# A nanobody against a Cyclobacteriaceae ferredoxin subunit

The starting design was a 120-residue nanobody (VHH) set against a Cyclobacteriaceae protein, the ferredoxin subunit of a nitrite reductase or a ring-hydroxylating dioxygenase.

Target sequence, possibly a single domain: MKEFTVGNSQDQVISLFPERVIKRVALGEKILGVMRVGMEFYAFENSCPHRGASLLQANINGQGEIICPLHQYRFDLKTGQVKAGYCRDLEVFPAILTEDGLKITVPDS

Starting binder: QVQLVESGGGVVQPGRSLRLSCAASGFISDNDVMGWYRQAPGKQRELVASINDGFFVINYADSVKGRFTISRDNSKNTMYLQMNSLKPEDTAVYYCAKKDVEGPDRKTYWGQGTQVTVSS

Modelled complex:
């Protein structure tokens, strides 16, 4: 597991991630989707597990689920669990806001 | 389109230092990632260090942490790799790279490479 720090402070991180807007962030060799809701952050793989559609423009419903724009597959943002569709779970990554920035943990590959 | 030109490679003794430079020409967007990769004979190319300016992320391979420092001078459109305490296992061709994070292809642009040789 490898930890990355995004930004230099809480205020900077909040300005980098507008409310409910998915940003594509490169961390080493990985490119992740990252989104803020309030003071909570969700980090997830950049592509839908079904057919690899980009999640950059995906919608988030009132149940905290990301909806793939291609086939409307739904995944829980906290766990990655597929809620609608026939595919593997979405890979999600711990993302925790600290005073020094946003800490995101990804597997070493 | 971006052109990347590396310089600063050479032959040095173990424990010495080198500073690599990567001059970039052309457009570099806020979300682009610049990085240094290296490839030793018979090995796969590996990431050494990267800098994601738009998100203030700097990343190092574990094998170079504490010895290498990546930096940028945006006024000169130049990226640097300061390599201290060089070891024989650092011997490789070092490549500057720019990775487009946006866009459908996520194209990577590569420099020509510069040889670094660490031997007694």
């Amino acid at each position: 597991m490898k930890e990355f720090t995004v930004g230099n402070s809480q205020d900077q991180v909040i300005s980098l991630f507008p409310e409910r807007v998915i940003k594509r962030v490169a961390l080493g060799e990985k490119i992740l989707g990252v989104m803020r809701v309030g003071m909570e952050f969700y980090a997830f793989e950049n592509s839908c597990p079904h057919r690899g559609a980009s999640l950059l423009q995906a919608n988030i419903n009132g149940q905290g689920e990301i909806i793939c724009p291609l086939h409307q597959y739904r995944f829980d943002l906290k766990t990655g669990q597929v809620k609608a569709g026939y595919c593997r779970d979405l890979e999600v990554f711990p993302a925790i806001l600290t005073e020094d920035g946003l800490k995101i943990t990804v597997p070493d590959s | 389109q971006v052109q990347l030109v590396e310089s600063g490679g050479g032959v040095v003794q173990p424990g010495r230092s080198l500073r690599l430079s990567c001059a970039a020409s052309g457009f570099i967007s806020d979300n682009d990632v610049m990085g240094w990769y290296r490839q030793a004979p018979g090995k796969q190319r590996e990431l050494v260090a990267s800098i994601n300016d738009g998100f203030f992320v700097i990343n190092y391979a574990d094998s170079v942490k504490g010895r290498f420092t990546i930096s940028r001078d945006n006024s000169k459109n130049t990226m640097y790799l300061q390599m201290n305490s060089l070891k024989p296992e650092d011997t490789a061709v070092y490549y500057c790279a720019k990775k487009d994070v946006e866009g459908p292809d996520r194209k990577t642009y590569w420099g020509q490479g510069t040889q670094v040789t660490v031997s007694s």

All structures and outcomes here were computed, not measured. Numbering runs sequentially along each chain and follows no antibody scheme.

The binder's CDR2 lay across a largely hydrophobic surface. Its F55 contacted target V6, F17, K23 and V25, its F56 met target G7, Q12 and L16, and its V57 met target V6 and L27. Binder N52 hydrogen-bonded to the backbone of target A26, while binder N59 and the Y60 backbone bonded to target K2. In CDR3, V101 rested on target R24, and K99 formed a salt bridge with target E29, which also accepted a hydrogen bond from framework Y37.

## CDR3 beside target R24

With R106N, the binder was predicted to hold the target about as firmly as before. Binder R106 had only grazed target I31 and N46, whereas asparagine rested against I31 and hydrogen-bonded to target R24. The salt bridge from binder K99 to target E29 disappeared, perhaps cancelling the gain. The mutation was not kept.

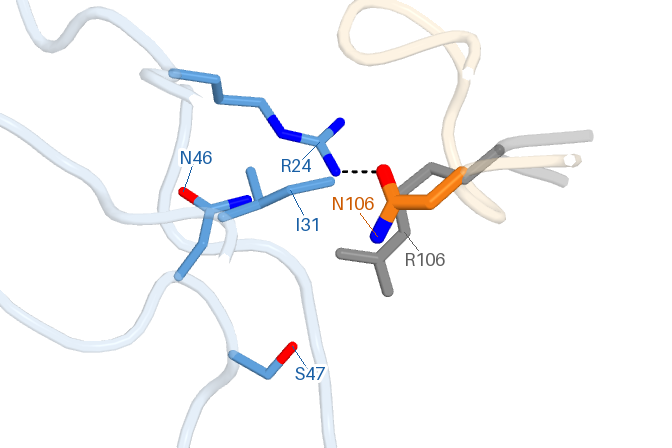
Binder mutation R106N, with the old side chain in gray, the new one in orange, and target R24, I31, N46 and S47 in blue. In every panel, a dashed line is a polar contact in that particular model; the description keeps to bonds found in a majority of the models.

## CDR2 across the target's strands and helix

Versus the starting design, N52F was predicted to bind better. Binder position 52 gave up its hydrogen bond to the target A26 backbone and laid a ring against target V25 and A26. Covering these nonpolar residues was probably worth more than the bond. This candidate became the best design so far.

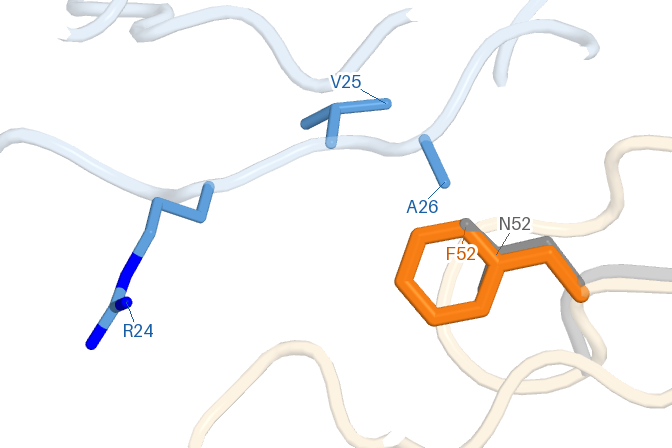
Binder N52F beside target R24, V25 and A26.

F56T likely made a far poorer binder than the best design so far. The phenylalanine had spanned target G7 and the helical residues Q12 and L16, and with threonine the binder could not be placed confidently. A short, partly polar side chain presumably could not cover that surface. Binder F56 stayed.

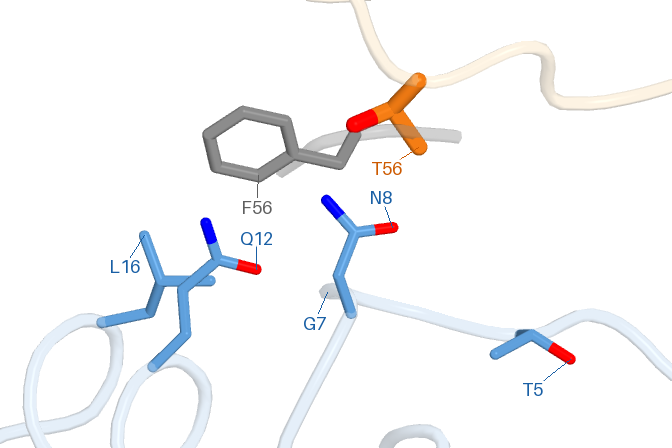
Binder F56T laid onto the earlier design's pose, with target G7, Q12 and L16.

Next came N59Q, predicted to be far looser. Binder N59 had hydrogen-bonded to target K2 while leaning on target F4, and the glutamine candidate had no reliable pose. Since both residues carry an amide, the extra length was the likely problem. Asparagine was retained.

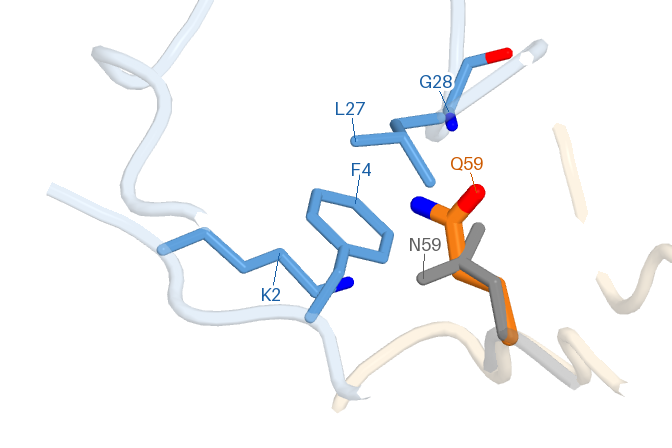
Binder N59Q with target K2, F4, L27 and G28.

For S50D, the computed affinity was lowered. Serine and aspartate both merely brushed target G28, but binder L47 lost its packing against target G28 and E29. Binder K65 also ceased to lie near the like charge of target K2, which did not rescue the candidate. A carboxylate may have been unwelcome near the target's acidic E29, and serine stayed.

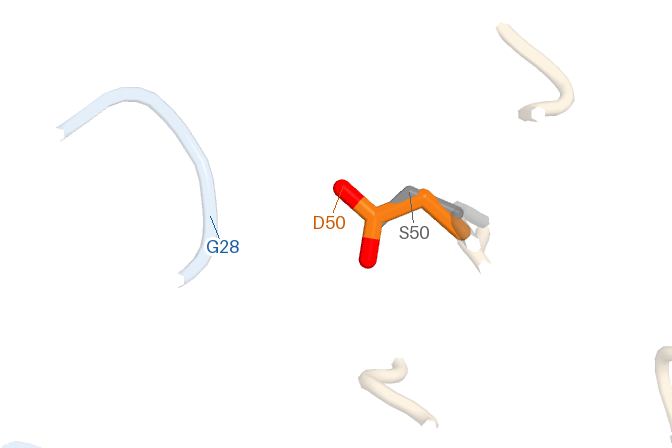
Binder S50D beside target G28.

At the same position, S50I rendered the modelled binder far less sticky. Serine's light contact with target G28 gave way to a complex with no dependable arrangement, and the mutation was dropped. That both a charged and a hydrophobic replacement fared poorly suggested limited room here.

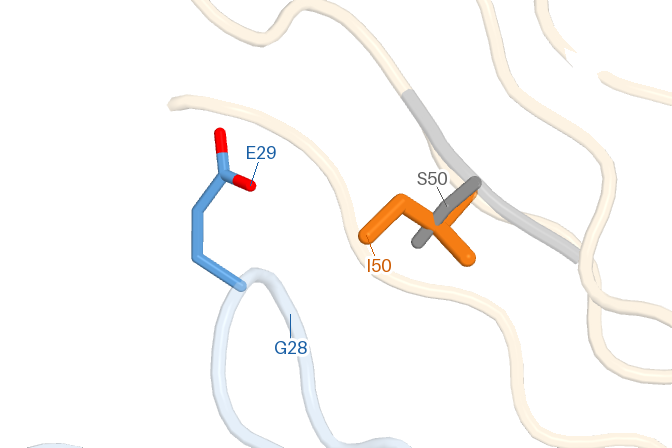
Binder S50I laid onto the earlier design's pose, with target G28 and E29.

## CDR3 over target R24 and I31

With R106N, now added to the design carrying F52, the binder was predicted to hold the target more firmly. In this background, binder R106 sat close to target R24, another positive charge. Asparagine removed that pairing and packed against target I31, although binder K99 again lost its salt bridge to target E29. Relief of repulsion may explain why a previously neutral mutation now helped. It was carried forward.

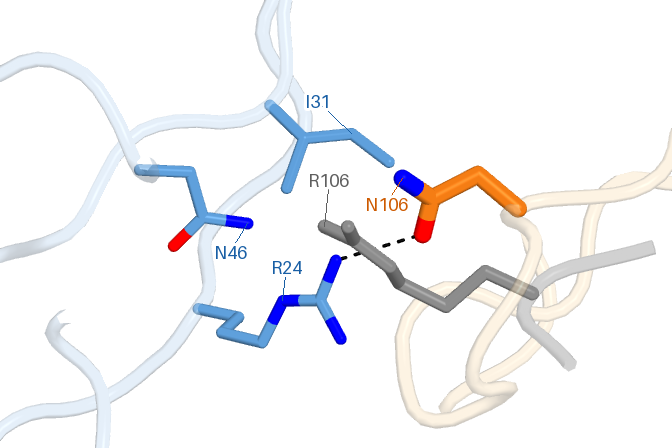
Binder R106N with target R24, I31 and N46.

Against this new best design, V101D was predicted to bind far worse. Binder V101 had packed against target R24 and I31, with a backbone hydrogen bond to R24. Aspartate might seem a natural partner for arginine, yet no trustworthy pose emerged, suggesting that the nonpolar contact mattered more. Valine stayed.

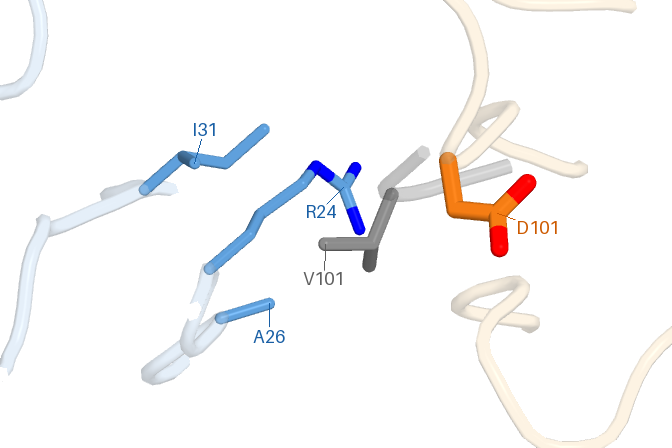
Binder V101D with target R24, A26 and I31.

G103F likely gave a better binder than the best design so far. The glycine backbone had hydrogen-bonded to target R24, whereas phenylalanine only skimmed that residue. Elsewhere, binder N59 gained contact with target G28. These changes did not clearly explain the improvement, but F103 was carried forward.

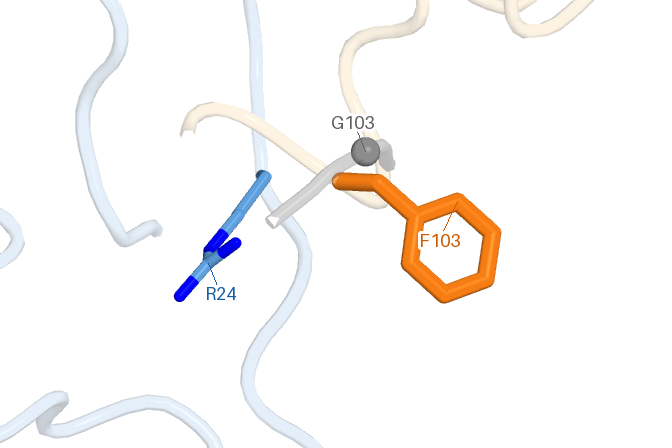
Binder G103F beside target R24.

## The aromatic residues of CDR2

The next candidate, F55G, was predicted to be far looser. Binder F55 had nestled among target V6, L16, F17, K23 and V25, with a backbone-to-backbone hydrogen bond to target G7. Glycine left the binder without a confident placement, probably because it emptied this site and freed the backbone. Phenylalanine was retained.

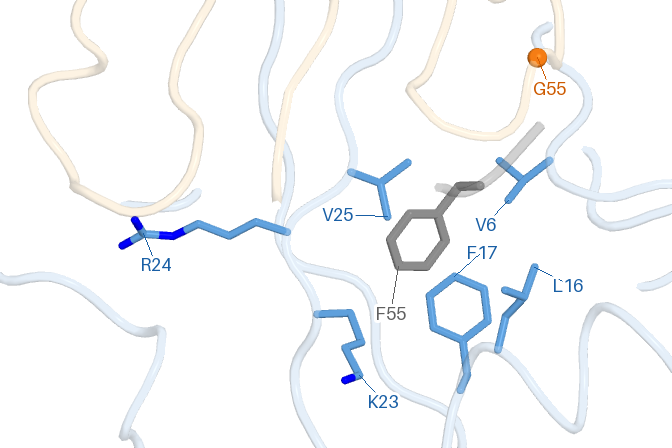
Binder F55G laid onto the earlier design's pose, with target V6, L16, F17, K23 and V25.

For F52Y, the expected affinity was sharply lowered. Tyrosine still lay against target V25 and A26, but binder V33 lost contact with target A26, and binder N59 with target G28. Accommodating the added hydroxyl may have shifted the binder. The mutation was dropped.

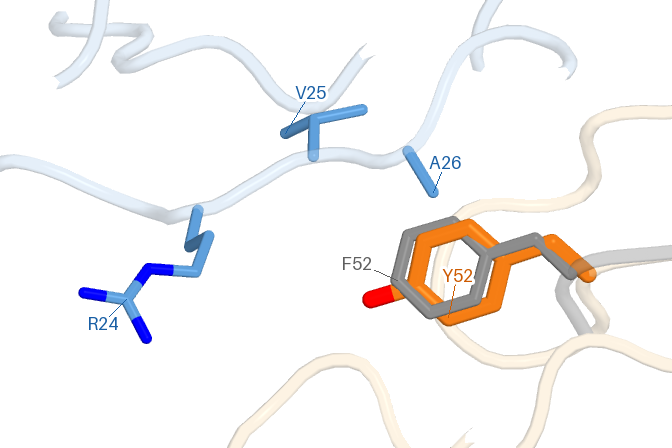
Binder F52Y with target R24, V25 and A26.

## CDR3 and CDR2 around the target's R24 to L27 strand

P104V rendered the binder less sticky in the prediction. Binder P104 had packed against target R24, which valine scarcely reached, and binder N59 again lost contact with target G28. Proline's ring probably helped hold CDR3 in shape, and it stayed.

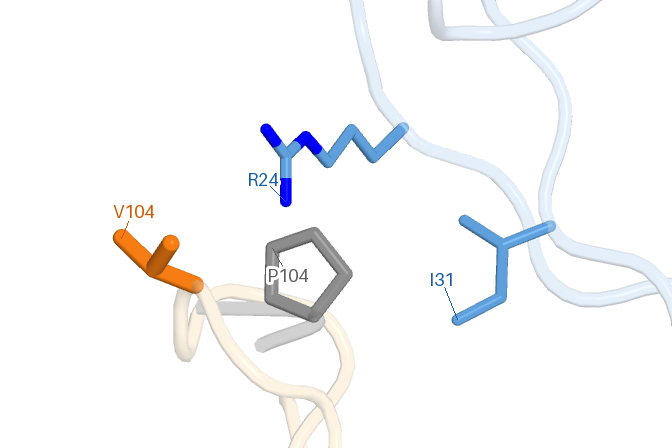
Binder P104V with target R24 and I31.

With V57L, the binder was predicted to hold the target far less firmly. Binder V57 had fitted against target V6 and L27, but the leucine candidate could not be positioned reliably and was dropped. Both side chains are hydrophobic, so size or branching was the likely cause.

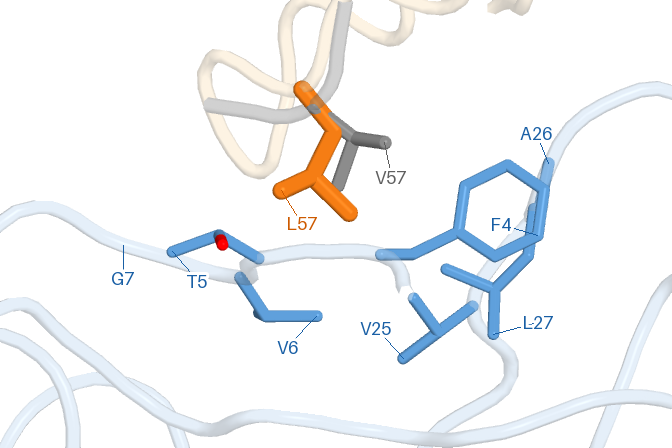
Binder V57L laid onto the earlier design's pose, with target V6, V25 and L27.

Versus the best design so far, E102L was computed to bind far worse. Binder E102 had made a backbone hydrogen bond to target R24, and leucine yielded no convincing pose. That bond alone did not explain the loss, though glutamate may have suited the nearby positive charge or the surrounding water. It was retained.

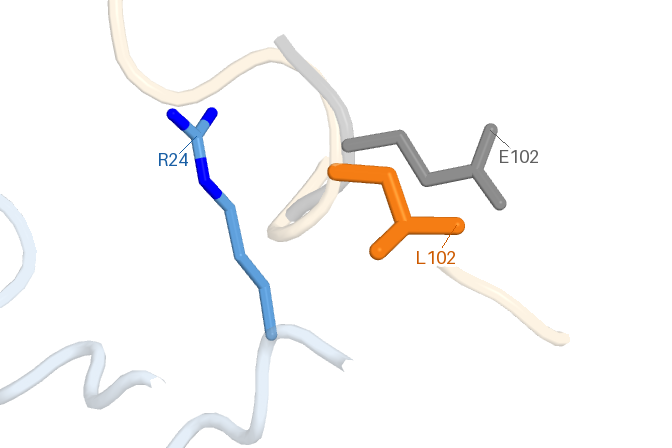
Binder E102L laid onto the earlier design's pose, beside target R24.

V57T likely made a far poorer binder. Where valine had met target V6 and L27, threonine offered nearly the same shape with a hydroxyl replacing a methyl, and the pose became uncertain. Together with V57L, this suggested a need for both valine's shape and its nonpolar surface. Valine stayed.

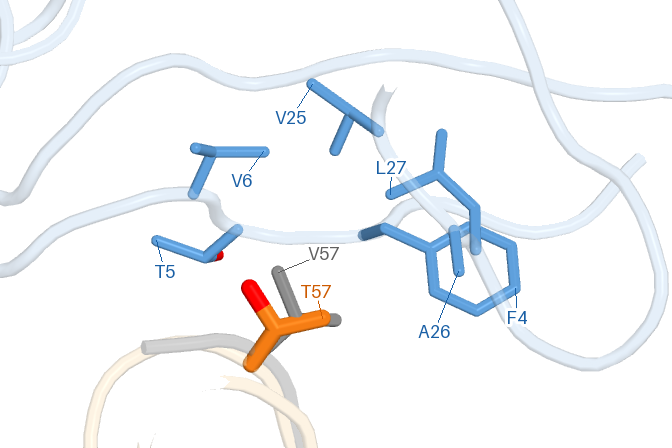
Binder V57T laid onto the earlier design's pose, with target F4, V6 and L27.

## CDR2 near target L16

Then came G54A, predicted to be tighter than the best design so far. Glycine and alanine alike only grazed target L16, while binder Y37 gained packing against target E29. Local contacts did not account for the result, although alanine may have steadied the loop by restricting its backbone. The mutation was kept.

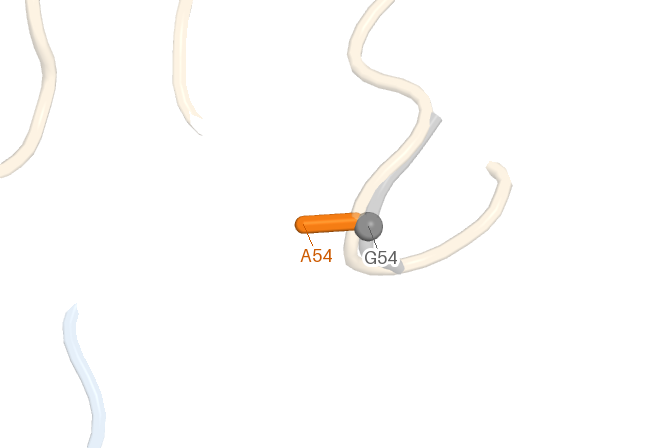
Binder G54A, with no target residue close enough to be drawn.

## The whole interface

The best design overall carried N52F, G54A, G103F and R106N. It was predicted to bind far better than the start, and its interface was modelled with confidence.

Final binder: QVQLVESGGGVVQPGRSLRLSCAASGFISDNDVMGWYRQAPGKQRELVASIFDAFFVINYADSVKGRFTISRDNSKNTMYLQMNSLKPEDTAVYYCAKKDVEFPDNKTYWGQGTQVTVSS

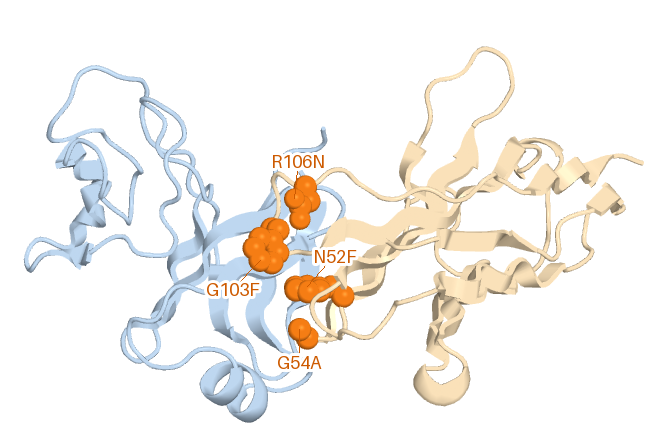
The final complex, with the target in pale blue, the binder in pale orange, and side chains that differ from the start as orange spheres.

The predictions favored a closely fitted, hydrophobic CDR2. Binder F55 and F56 covered the surface around target V6, L16 and V25, binder F52 lay over target V25 and A26, and compact V57 met target V6 and L27. Binder N59 supplied a short amide for target K2, while small residues served at the margins: serine at 50 and alanine at 54.

In CDR3, the predictions favored nonpolar V101 and P104 against target R24, along with glutamate at 102, phenylalanine at 103 and, once F52 was present, neutral asparagine over arginine at 106. Framework Y37 and L47 held target E29, whose salt bridge to binder K99 appeared dispensable.

They disfavored removing the binder's rings at 55 or 56, adding bulk at 50, 57 or 59, and adding a hydroxyl at 52 or 57. Aspartate at 101, leucine at 102 and valine at 104 also fared poorly. On this modelled surface, even conservative substitutions could carry a large cost.